Mutating an antibody Fv against a Weeksellaceae DUF7683 protein

The starting design is an antibody Fv that sits across several strands and neighbouring loops of a DUF7683 domain-containing protein from Weeksellaceae. The target sequence may be just one domain of that protein.

Target: MNTSKTIEVYKRDEENPNKTYNLEFIKDYDISNISIKELKSIIIPIDDDVNLFLMYTLNVFQLTKIQELSNVFFDIDDNKYIYMFSQYST

Starting design: VH: QVQLVQSGAEVKKPGASVKVSCRASGYTLDRYVLHWVRQAPGQGLEWMGWSIAFLGASNYTQKFQGRVTLTTDTSINTAYMELSRLRPDDTAVYYCARQRLVRLRHIRMAPWGQGTLVTVSS VL: QSVLTQPPSASGSPGQSVTISCTGTSNDVDDYTYVSWYQHHPGKAPKLMIYEFSKRPSGVPDRFSGSKSGNTASLTVSGLQAEDEADYYCNSSDRKGIVVFGGGTKLTVL

Structure prediction before any mutation:
């Protein structure tokens, strides 16, 4: 199955990062050039999600490794933003 | 079979709170978006908010800020919507609805719970 | 995208086609507001009929179709049947993740 793979960037609630309301989508990055197999070395599937169909939050280490693999430059500010991996079928 | 089963009808007085439960079977709630939607008599569907348990995150319309609390107890696979400071115009059928968390902003609510009638009257 | 406008009613005879529109109030470049459509019979839970403008979930008859042109999404019900008589709602999300329903369209089968 062919899928598009993205990293979506959302603005955090700076006063309470564990309580986010009115999440603001900022941008996404297309990382479809790397495979799910490569991504699974960085993103650990939850439950039975062996193909990473769920959304996953990414920490700075994961973002840095994905940046290296994809050759896509990310503007990384983990204090301001939440980064989530997602994919969808094309 | 995936199902969402909601708690039974409630009658409340103005100023009280109500807590509607939504229990999932066939999948775990913590990895999905759970929406809450209501319909007052003679009115259309009104979105209240969503929650995503594994993020500890939720969004609400401005209308419900400060009055609605969305929580999830993953140990019993149950979500809750609590609405406080009830008014008569909060009388409505309240629904929960699931969205697969494939892309957050691609809204596709299925399945829906059966609905919970909340009546607020003096 | 904070407001979705639908006609309050629509009607057709059995076997005909009916199209219900859903128009956003903004024409800005926030194109992440995919539209979905819900059928609501009184006394039942709403049912997802169309998502992402035109995709049909499993179990929804192919006589239900969706499309988009500019800032308007459309739901078309062809081969109209009595059980199609219901309220129909469009739905979308804005950039901040706030979800909105259209006002609803009461479809009457004559």
């Amino acid at each position: 199955m062919n899928t598009s793979k993205t990293i979506e960037v959302y603005k955090r609630d700076e006063e309470n990062p564990n309580k986010t309301y009115n999440l603001e989508f900022i941008k996404d990055y297309d990382i479809s050039n790397i495979s799910i197999k490569e991504l699974k070395s960085i993103i650990i599937p939850i439950d039975d999600d062996v193909n990473l169909f769920l959304m996953y939050t990414l920490n700075v280490f994961q973002l840095t490794k994905i940046q290296e693999l994809s050759n896509v430059f990310f503007d990384i500010d983990d204090n301001k933003y939440i980064y989530m991996f997602s994919q969808y079928s094309t | 079979q995936v199902q969402l089963v909601q708690s039974g009808a409630e009658v409340k007085k103005p100023g009280a709170s109500v807590k509607v439960s939504c229990r999932a079977s066939g999948y775990t709630l913590d990895r999905y978006v759970l929406h809450w939607v209501r319909q007052a008599p003679g009115q259309g569907l009104e979105w209240m908010g969503w929650s995503i348990a594994f993020l500890g995150a939720s969004n609400y319309t401005q209308k419900f800020q400060g009055r609605v609390t969305l929580t999830t107890d993953t140990s019993i696979n149950t979500a809750y919507m609590e609405l406080s400071r009830l008014r008569p115009d909060d009388t409505a059928v309240y629904y929960c609805a699931r969205q697969r968390l494939v892309r957050l902003r691609h809204i596709r609510m299925a399945p829906w719970g059966q609905g919970t009638l909340v009546t607020v009257s003096s | 995208q904070s407001v979705l406008t639908q006609p309050p009613s629509a009607s057709g005879s059995p076997g005909q086609s009916v199209t219900i529109s859903c128009t956003g109030t903004s024409n800005d470049v926030d194109d992440y507001t995919y539209v979905s459509w819900y059928q609501h019979h009184p006394g039942k839970a709403p049912k997802l009929m169309i998502y992402e403008f035109s995709k049909r979930p499993s179990g929804v008859p192919d006589r239900f179709s969706g499309s988009k042109s500019g800032n308007t999404a459309s739901l078309t019900v062809s081969g109209l049947q009595a059980e199609d008589e219901a309220d129909y709602y469009c739905n979308s999300s804005d950039r901040k993740g706030i979800v909105v329903f259209g006002g609803g369209t009461k479809l009457t089968v004559l």

Numbering runs sequentially along each chain, with no antibody scheme. CDR-H2 and CDR-L3 follow the target stretch from Y21 to I26, partly through backbone hydrogen bonds. CDR-H3 reaches target E8, Y10, F25, M55 and Y88, while CDR-H1 meets target I46 and M55. All structures and binding outcomes here are computed, and none is measured. Each mutant is built on the working design, meaning the best so far, and compared with it.

The first mutant is VL K96->L, replacing a CDR-L3 lysine that rests against target E24. Where this mutation is made, predicted affinity slips, and the complex cannot be modelled reliably. A long, positive side chain probably suits the neighbouring glutamate better than leucine does. Lysine stays.

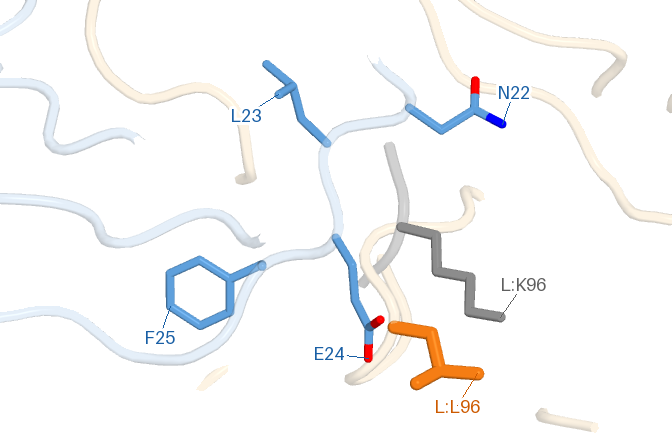
VL K96->L near target N22, L23, E24 and F25, with the old side chain gray, the new one orange and target residues blue. Only one of the repeated predictions is pictured each time, with dashes for its possible hydrogen bonds; the discussion ignores those that don't recur across predictions.

Next is VH S58->A + VL G97->L. The serine shares a backbone hydrogen bond with target Y21, and the glycine only grazes target L23. This variant shows a predicted gain in affinity and becomes the working design. VH A58 keeps the backbone bond, while VL L97 settles against target Y10 and L23. Filling that hydrophobic space is a plausible reason, though neither mutation is tested alone.

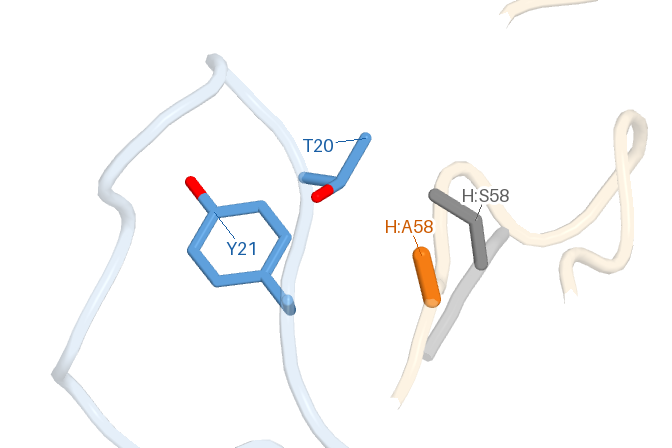
VH S58->A beside target T20 and Y21.

VH L101->P changes a CDR-H3 residue that both lies against target M55 and shares a backbone hydrogen bond with it. Against the working design, it likely wins on predicted binding, and is kept. Proline holds the nonpolar contact but loses the bond. Elsewhere, VH Y32 picks up target L54, and VH R103 loses its salt bridge to target E8. The contacts alone don't explain the gain; perhaps the ring steadies the loop in a useful shape.

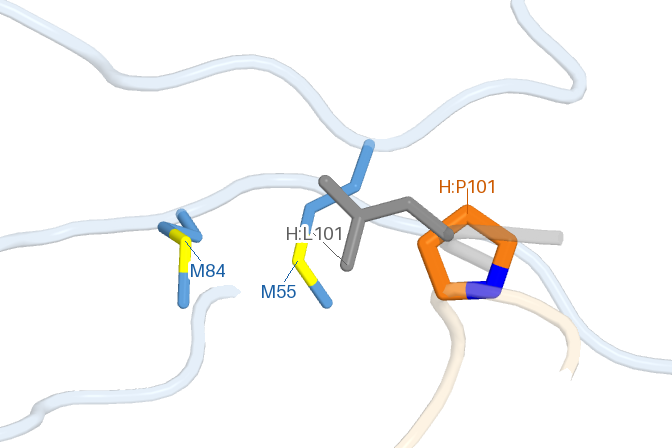
VH L101->P beside target M55 and M84.

Now take VH F54->L + VH L55->I + VH L104->F. VH F54 brushes target M55 and T57, and VH L55 leans on target M84. VH L104 nestles against target Y10 and M55, with its backbone hydrogen-bonded to that tyrosine. With these mutations, predicted affinity falls sharply, and no dependable binding geometry emerges. All the replacements are hydrophobic, so shape may be the problem. The set is dropped.

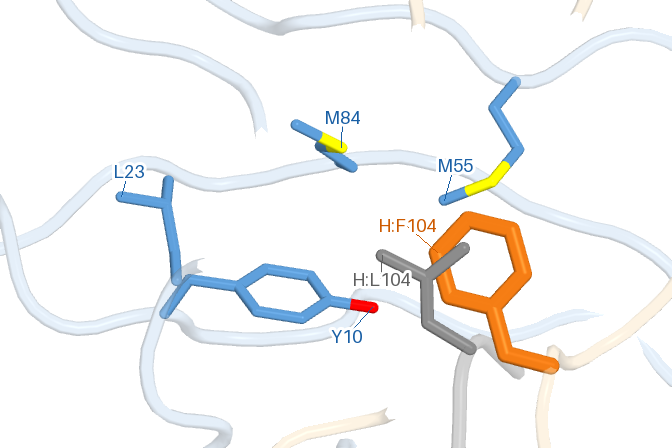
VH L104->F among target Y10, L23, M55 and M84.

VH W50->M replaces the tryptophan lying against target L23. The result is a predicted loss in affinity, so tryptophan stays. Methionine makes no lasting contact, and CDR-H2 rearranges. VH F54, A57 and N59 find new contacts with target M55, T20 and N22 respectively, but VH A57 leaves target L23, and VH G56 and A58 lose their backbone bonds to target Y21. The broad ring seems to support the loop's alignment as well as covering the leucine.

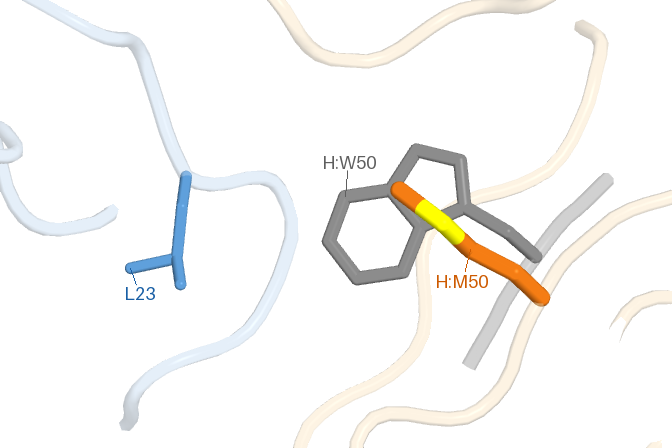
VH W50->M beside target L23.

In VH F54->N + VH A57->G + VL L97->I, the phenylalanine skims target M55 and T57, the alanine touches target L23, and the leucine contacts target Y10 and L23. This mutant likely loses by a wide margin on predicted binding and is set aside. Its placement on the target is uncertain. Trimming or reshaping both contacts to target L23 could be costly, but the effects can't be separated.

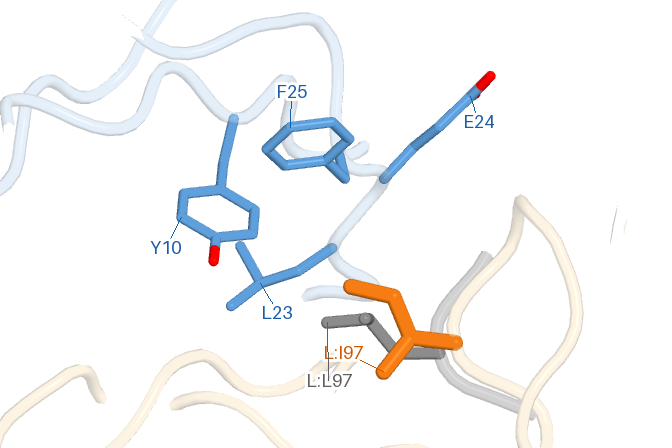
VL L97->I, overlaid on the earlier design's pose, near target Y10, L23, E24 and F25.

The mutant VH A57->G + VH R100->L + VH L104->H alters the alanine on target L23, an arginine just reaching target F53, and the leucine on target Y10 and M55. Here modelled affinity drops steeply, with no trustworthy pose, and nothing is kept. Polar histidine may sit badly on that nonpolar patch, and glycine may loosen CDR-H2.

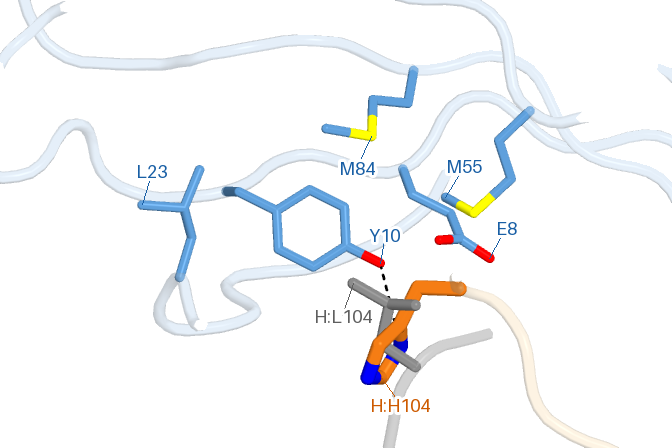
VH L104->H among target E8, Y10, L23, M55 and M84.

Then comes VH R31->L + VH L104->F + VL K96->I. The arginine lies along target I46 and L54 and hydrogen-bonds to the backbone of target M55. The leucine contacts target Y10 and M55, and the lysine target E24. This variant gives a large predicted loss in affinity and is discarded. There is no reliable complex to inspect, but removing the lysine echoes the first mutant, and leucine cannot supply arginine's side-chain hydrogen bonds.

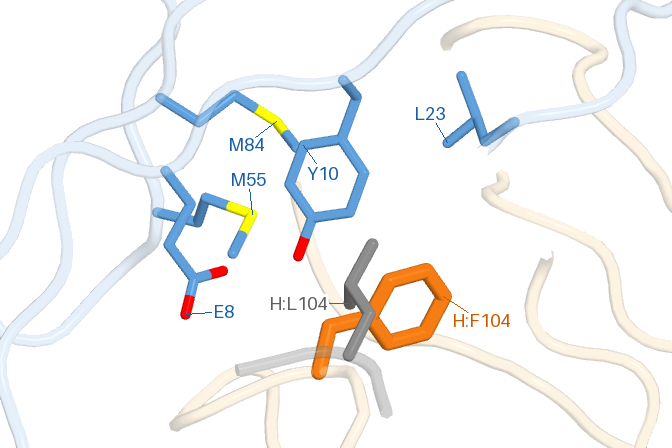
VH L104->F, overlaid on the earlier design's pose, among target E8, Y10, L23, M55 and M84.

VH R103->S shortens a side chain that stretches along target E8 and Y88. Against the working design, it likely loses on predicted binding, so arginine remains. Serine hydrogen-bonds to target E8, the VH V102 backbone bonds to target S86, and VH L104 and H106 reach target M84 and Y88 respectively. Apparently these additions don't replace the surface a long arginine covers.

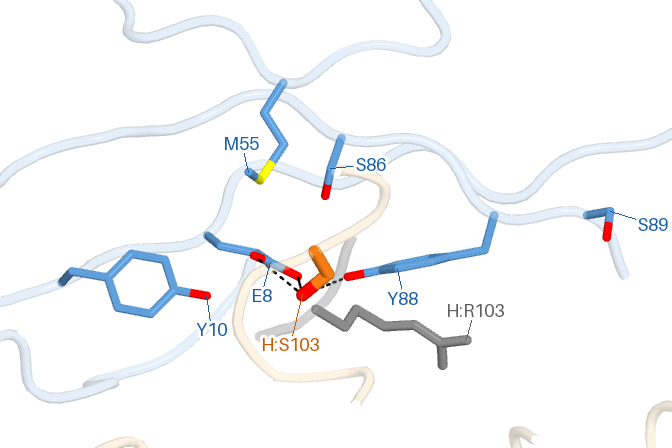
VH R103->S with target E8, Y10, M55, S86, Y88 and S89.

Next, VH L55->N + VH A57->W + VL R95->Y changes the residues touching target M84 and L23, plus an arginine hydrogen-bonded to the backbone of target F25 and I26. Where these are made, predicted affinity plunges and the pose is unresolved, so they are dropped. Tryptophan might crowd a spot that fits alanine, and tyrosine might not reproduce arginine's bonding.

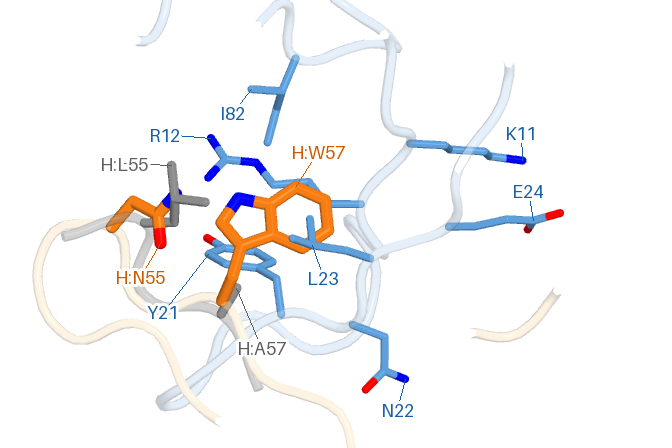
VH A57->W + VH L55->N, overlaid on the earlier design's pose, near target Y21, N22, L23, E24 and I82.

In VH G56->H + VH A57->L + VH V102->N, the glycine is backbone-bonded to target Y21, the alanine touches target L23, and the valine meets target Y88. The variant shows a predicted loss in affinity and is not kept. The new histidine and leucine preserve the old contacts, and the asparagine's backbone bonds to target S86. Salt bridges form from VH R31 to target D47 and VH R103 to target E8. However, VH W50 leaves target L23, and backbone bonds to target Y21 (from VH A58) and M55 (from VH R31) disappear. A disturbed CDR-H2 may outweigh the new charge pairs.

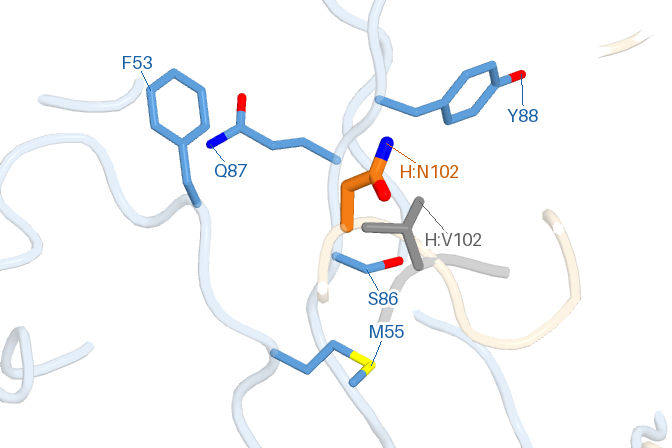
VH V102->N with target F53, M55, S86, Q87 and Y88.

VH L104->Y + VL R95->D replaces the leucine on target Y10 and M55 and the arginine bonded to target F25 and I26. It likely loses heavily on predicted binding and is discarded, with no credible pose found. Aspartate puts negative charge near target E24, and tyrosine may be too bulky; either could be responsible.

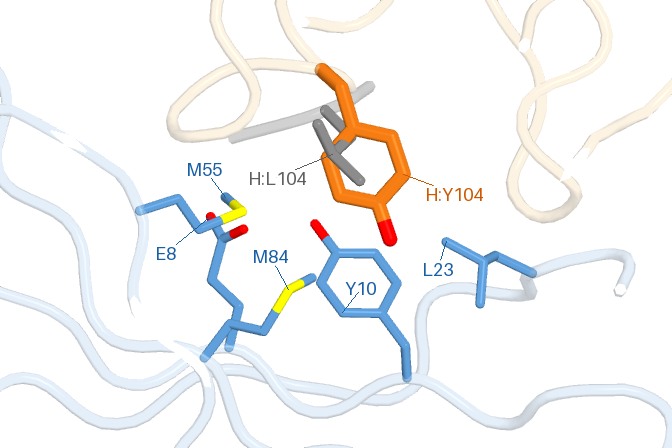
VH L104->Y, overlaid on the earlier design's pose, among target E8, Y10, L23, M55 and M84.

Now consider VH D30->A + VH R100->H + VH V102->Q. The aspartate has no consistent target contact, the arginine grazes target F53, and the valine rests on target Y88. With this set, predicted affinity climbs, making it the working design. VH A30 still makes no steady contact, but VH H100 hydrogen-bonds to the backbone of target F53. VH Q102 bonds to the backbone of target L52, L54 and Q87 while fitting against target F53 and S86. Nonpolar contacts also grow around target L54 and M55, although VH R31, N59 and R103 each give up an interaction. Glutamine may reach backbone groups that the shorter asparagine did not, but its contribution isn't isolated.

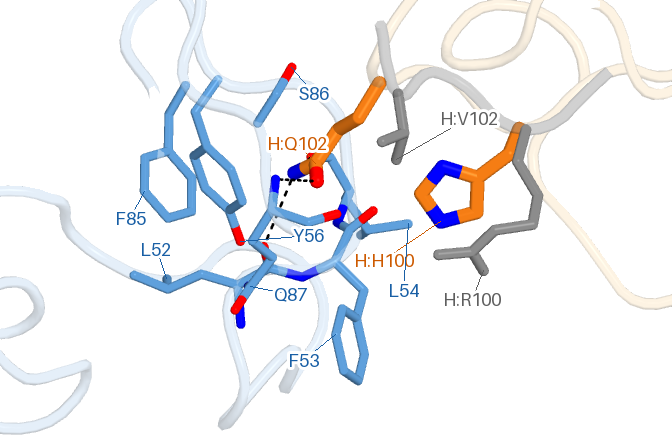
VH V102->Q + VH R100->H with target L52, F53, L54, S86 and Q87.

VH G56->R + VL F53->I + VL D94->N combines the glycine backbone-bonded to target Y21 with two positions lacking regular target contact. The variant gives a predicted gain in affinity and is carried forward. Arginine keeps the backbone bond, and both VL positions still lack steady contact. VH N59 regains a bond to the backbone of target L23 and the VH R103 backbone bonds to target E8, while VH A58 and VL R95 lose packing against target T20 and E24 respectively. These shifts don't clearly explain the gain, though added positive charge might suit the nearby acidic residues.

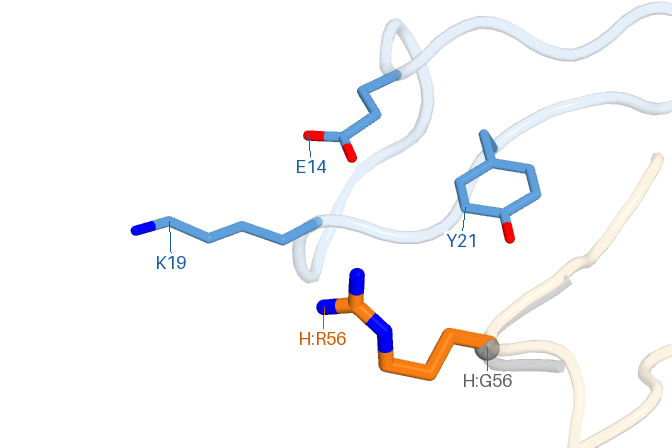
VH G56->R near target E14, K19 and Y21.

The next mutant is VH R31->G + VH A58->K + VL L97->K. The arginine now contacts target I46 and forms a salt bridge with target D47, the alanine's backbone bonds to target N16 and Y21, and the leucine covers target Y10 and L23. It likely loses by a long way on predicted binding, cannot be placed with confidence, and is dropped. Deleting a salt bridge and putting charge on a hydrophobic patch are both plausible causes.

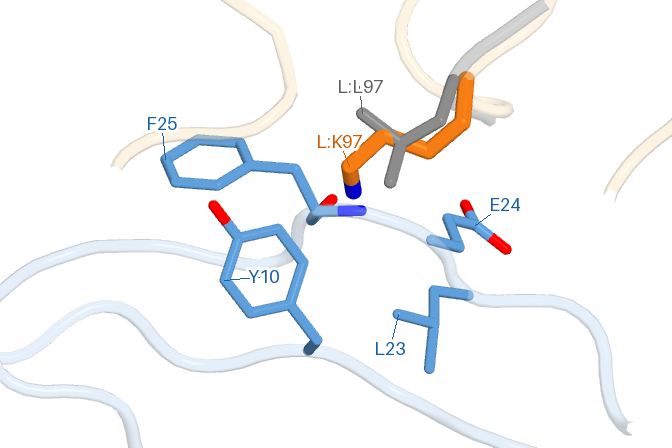
VL L97->K, overlaid on the earlier design's pose, near target Y10, L23, E24 and F25.

In VH P101->L + VH Q102->V + VL L97->N, the proline sits on target M55, the glutamine bonds to the backbone of target L52, L54 and Q87, and the leucine lies against target Y10 and L23. Here predicted affinity falls a long way, leaving no reliable pose, and the set is rejected. It undoes earlier CDR-H3 changes and makes a nonpolar contact polar, so the cost may be shared.

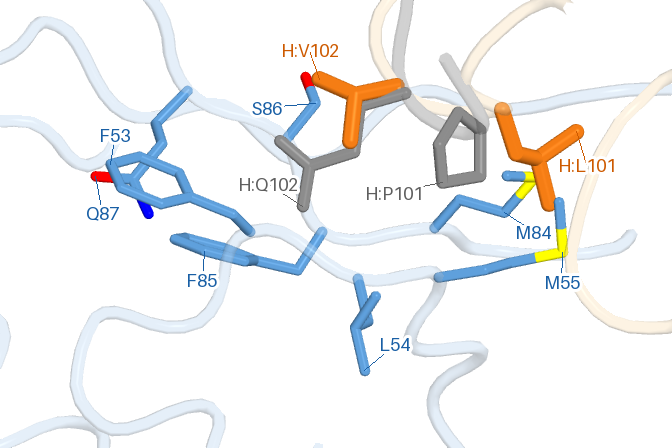
VH Q102->V + VH P101->L, overlaid on the earlier design's pose, with target F53, L54, M55, S86 and Q87.

The overall best carries VH D30->A + G56->R + S58->A + R100->H + L101->P + V102->Q and VL F53->I + D94->N + G97->L. Its predicted binding is far better than the starting design's, and its interface is modelled with confidence.

Final design: VH: QVQLVQSGAEVKKPGASVKVSCRASGYTLARYVLHWVRQAPGQGLEWMGWSIAFLRAANYTQKFQGRVTLTTDTSINTAYMELSRLRPDDTAVYYCARQHPQRLRHIRMAPWGQGTLVTVSS VL: QSVLTQPPSASGSPGQSVTISCTGTSNDVDDYTYVSWYQHHPGKAPKLMIYEISKRPSGVPDRFSGSKSGNTASLTVSGLQAEDEADYYCNSSNRKLIVVFGGGTKLTVL

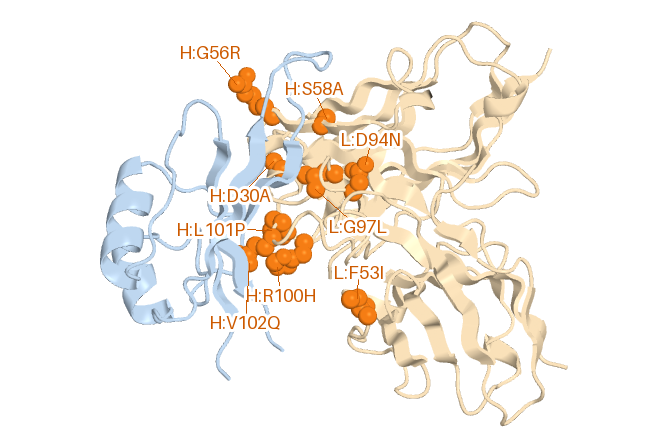
The whole final complex, with the target pale blue, the binder pale orange and side chains that differ from the start as orange spheres.

For this target, the predictions favor nonpolar cover over its Y10, L23 and M55, flanked by hydrogen bonds to its backbone. That means tryptophan at VH 50 and proline at VH 101 and, on evidence from combined mutations, leucine at VH 104 and VL 97. CDR-H2 does best with a small VH A57 and its backbone paired to target Y21. Polar VH H100 and Q102 appear to suit the available backbone around target F53.

The predictions also favor long, positive side chains near acidic residues: VH R103 by target E8 and Y88, VL K96 by target E24 and, less directly tested, VL R95 by target E24 and F25 and VH R31 by target D47. Avoid shortening these or making them hydrophobic. Be wary too of rings at VH 104, polar residues at VL 97, and new salt bridges that come at the expense of the CDR-H2 alignment.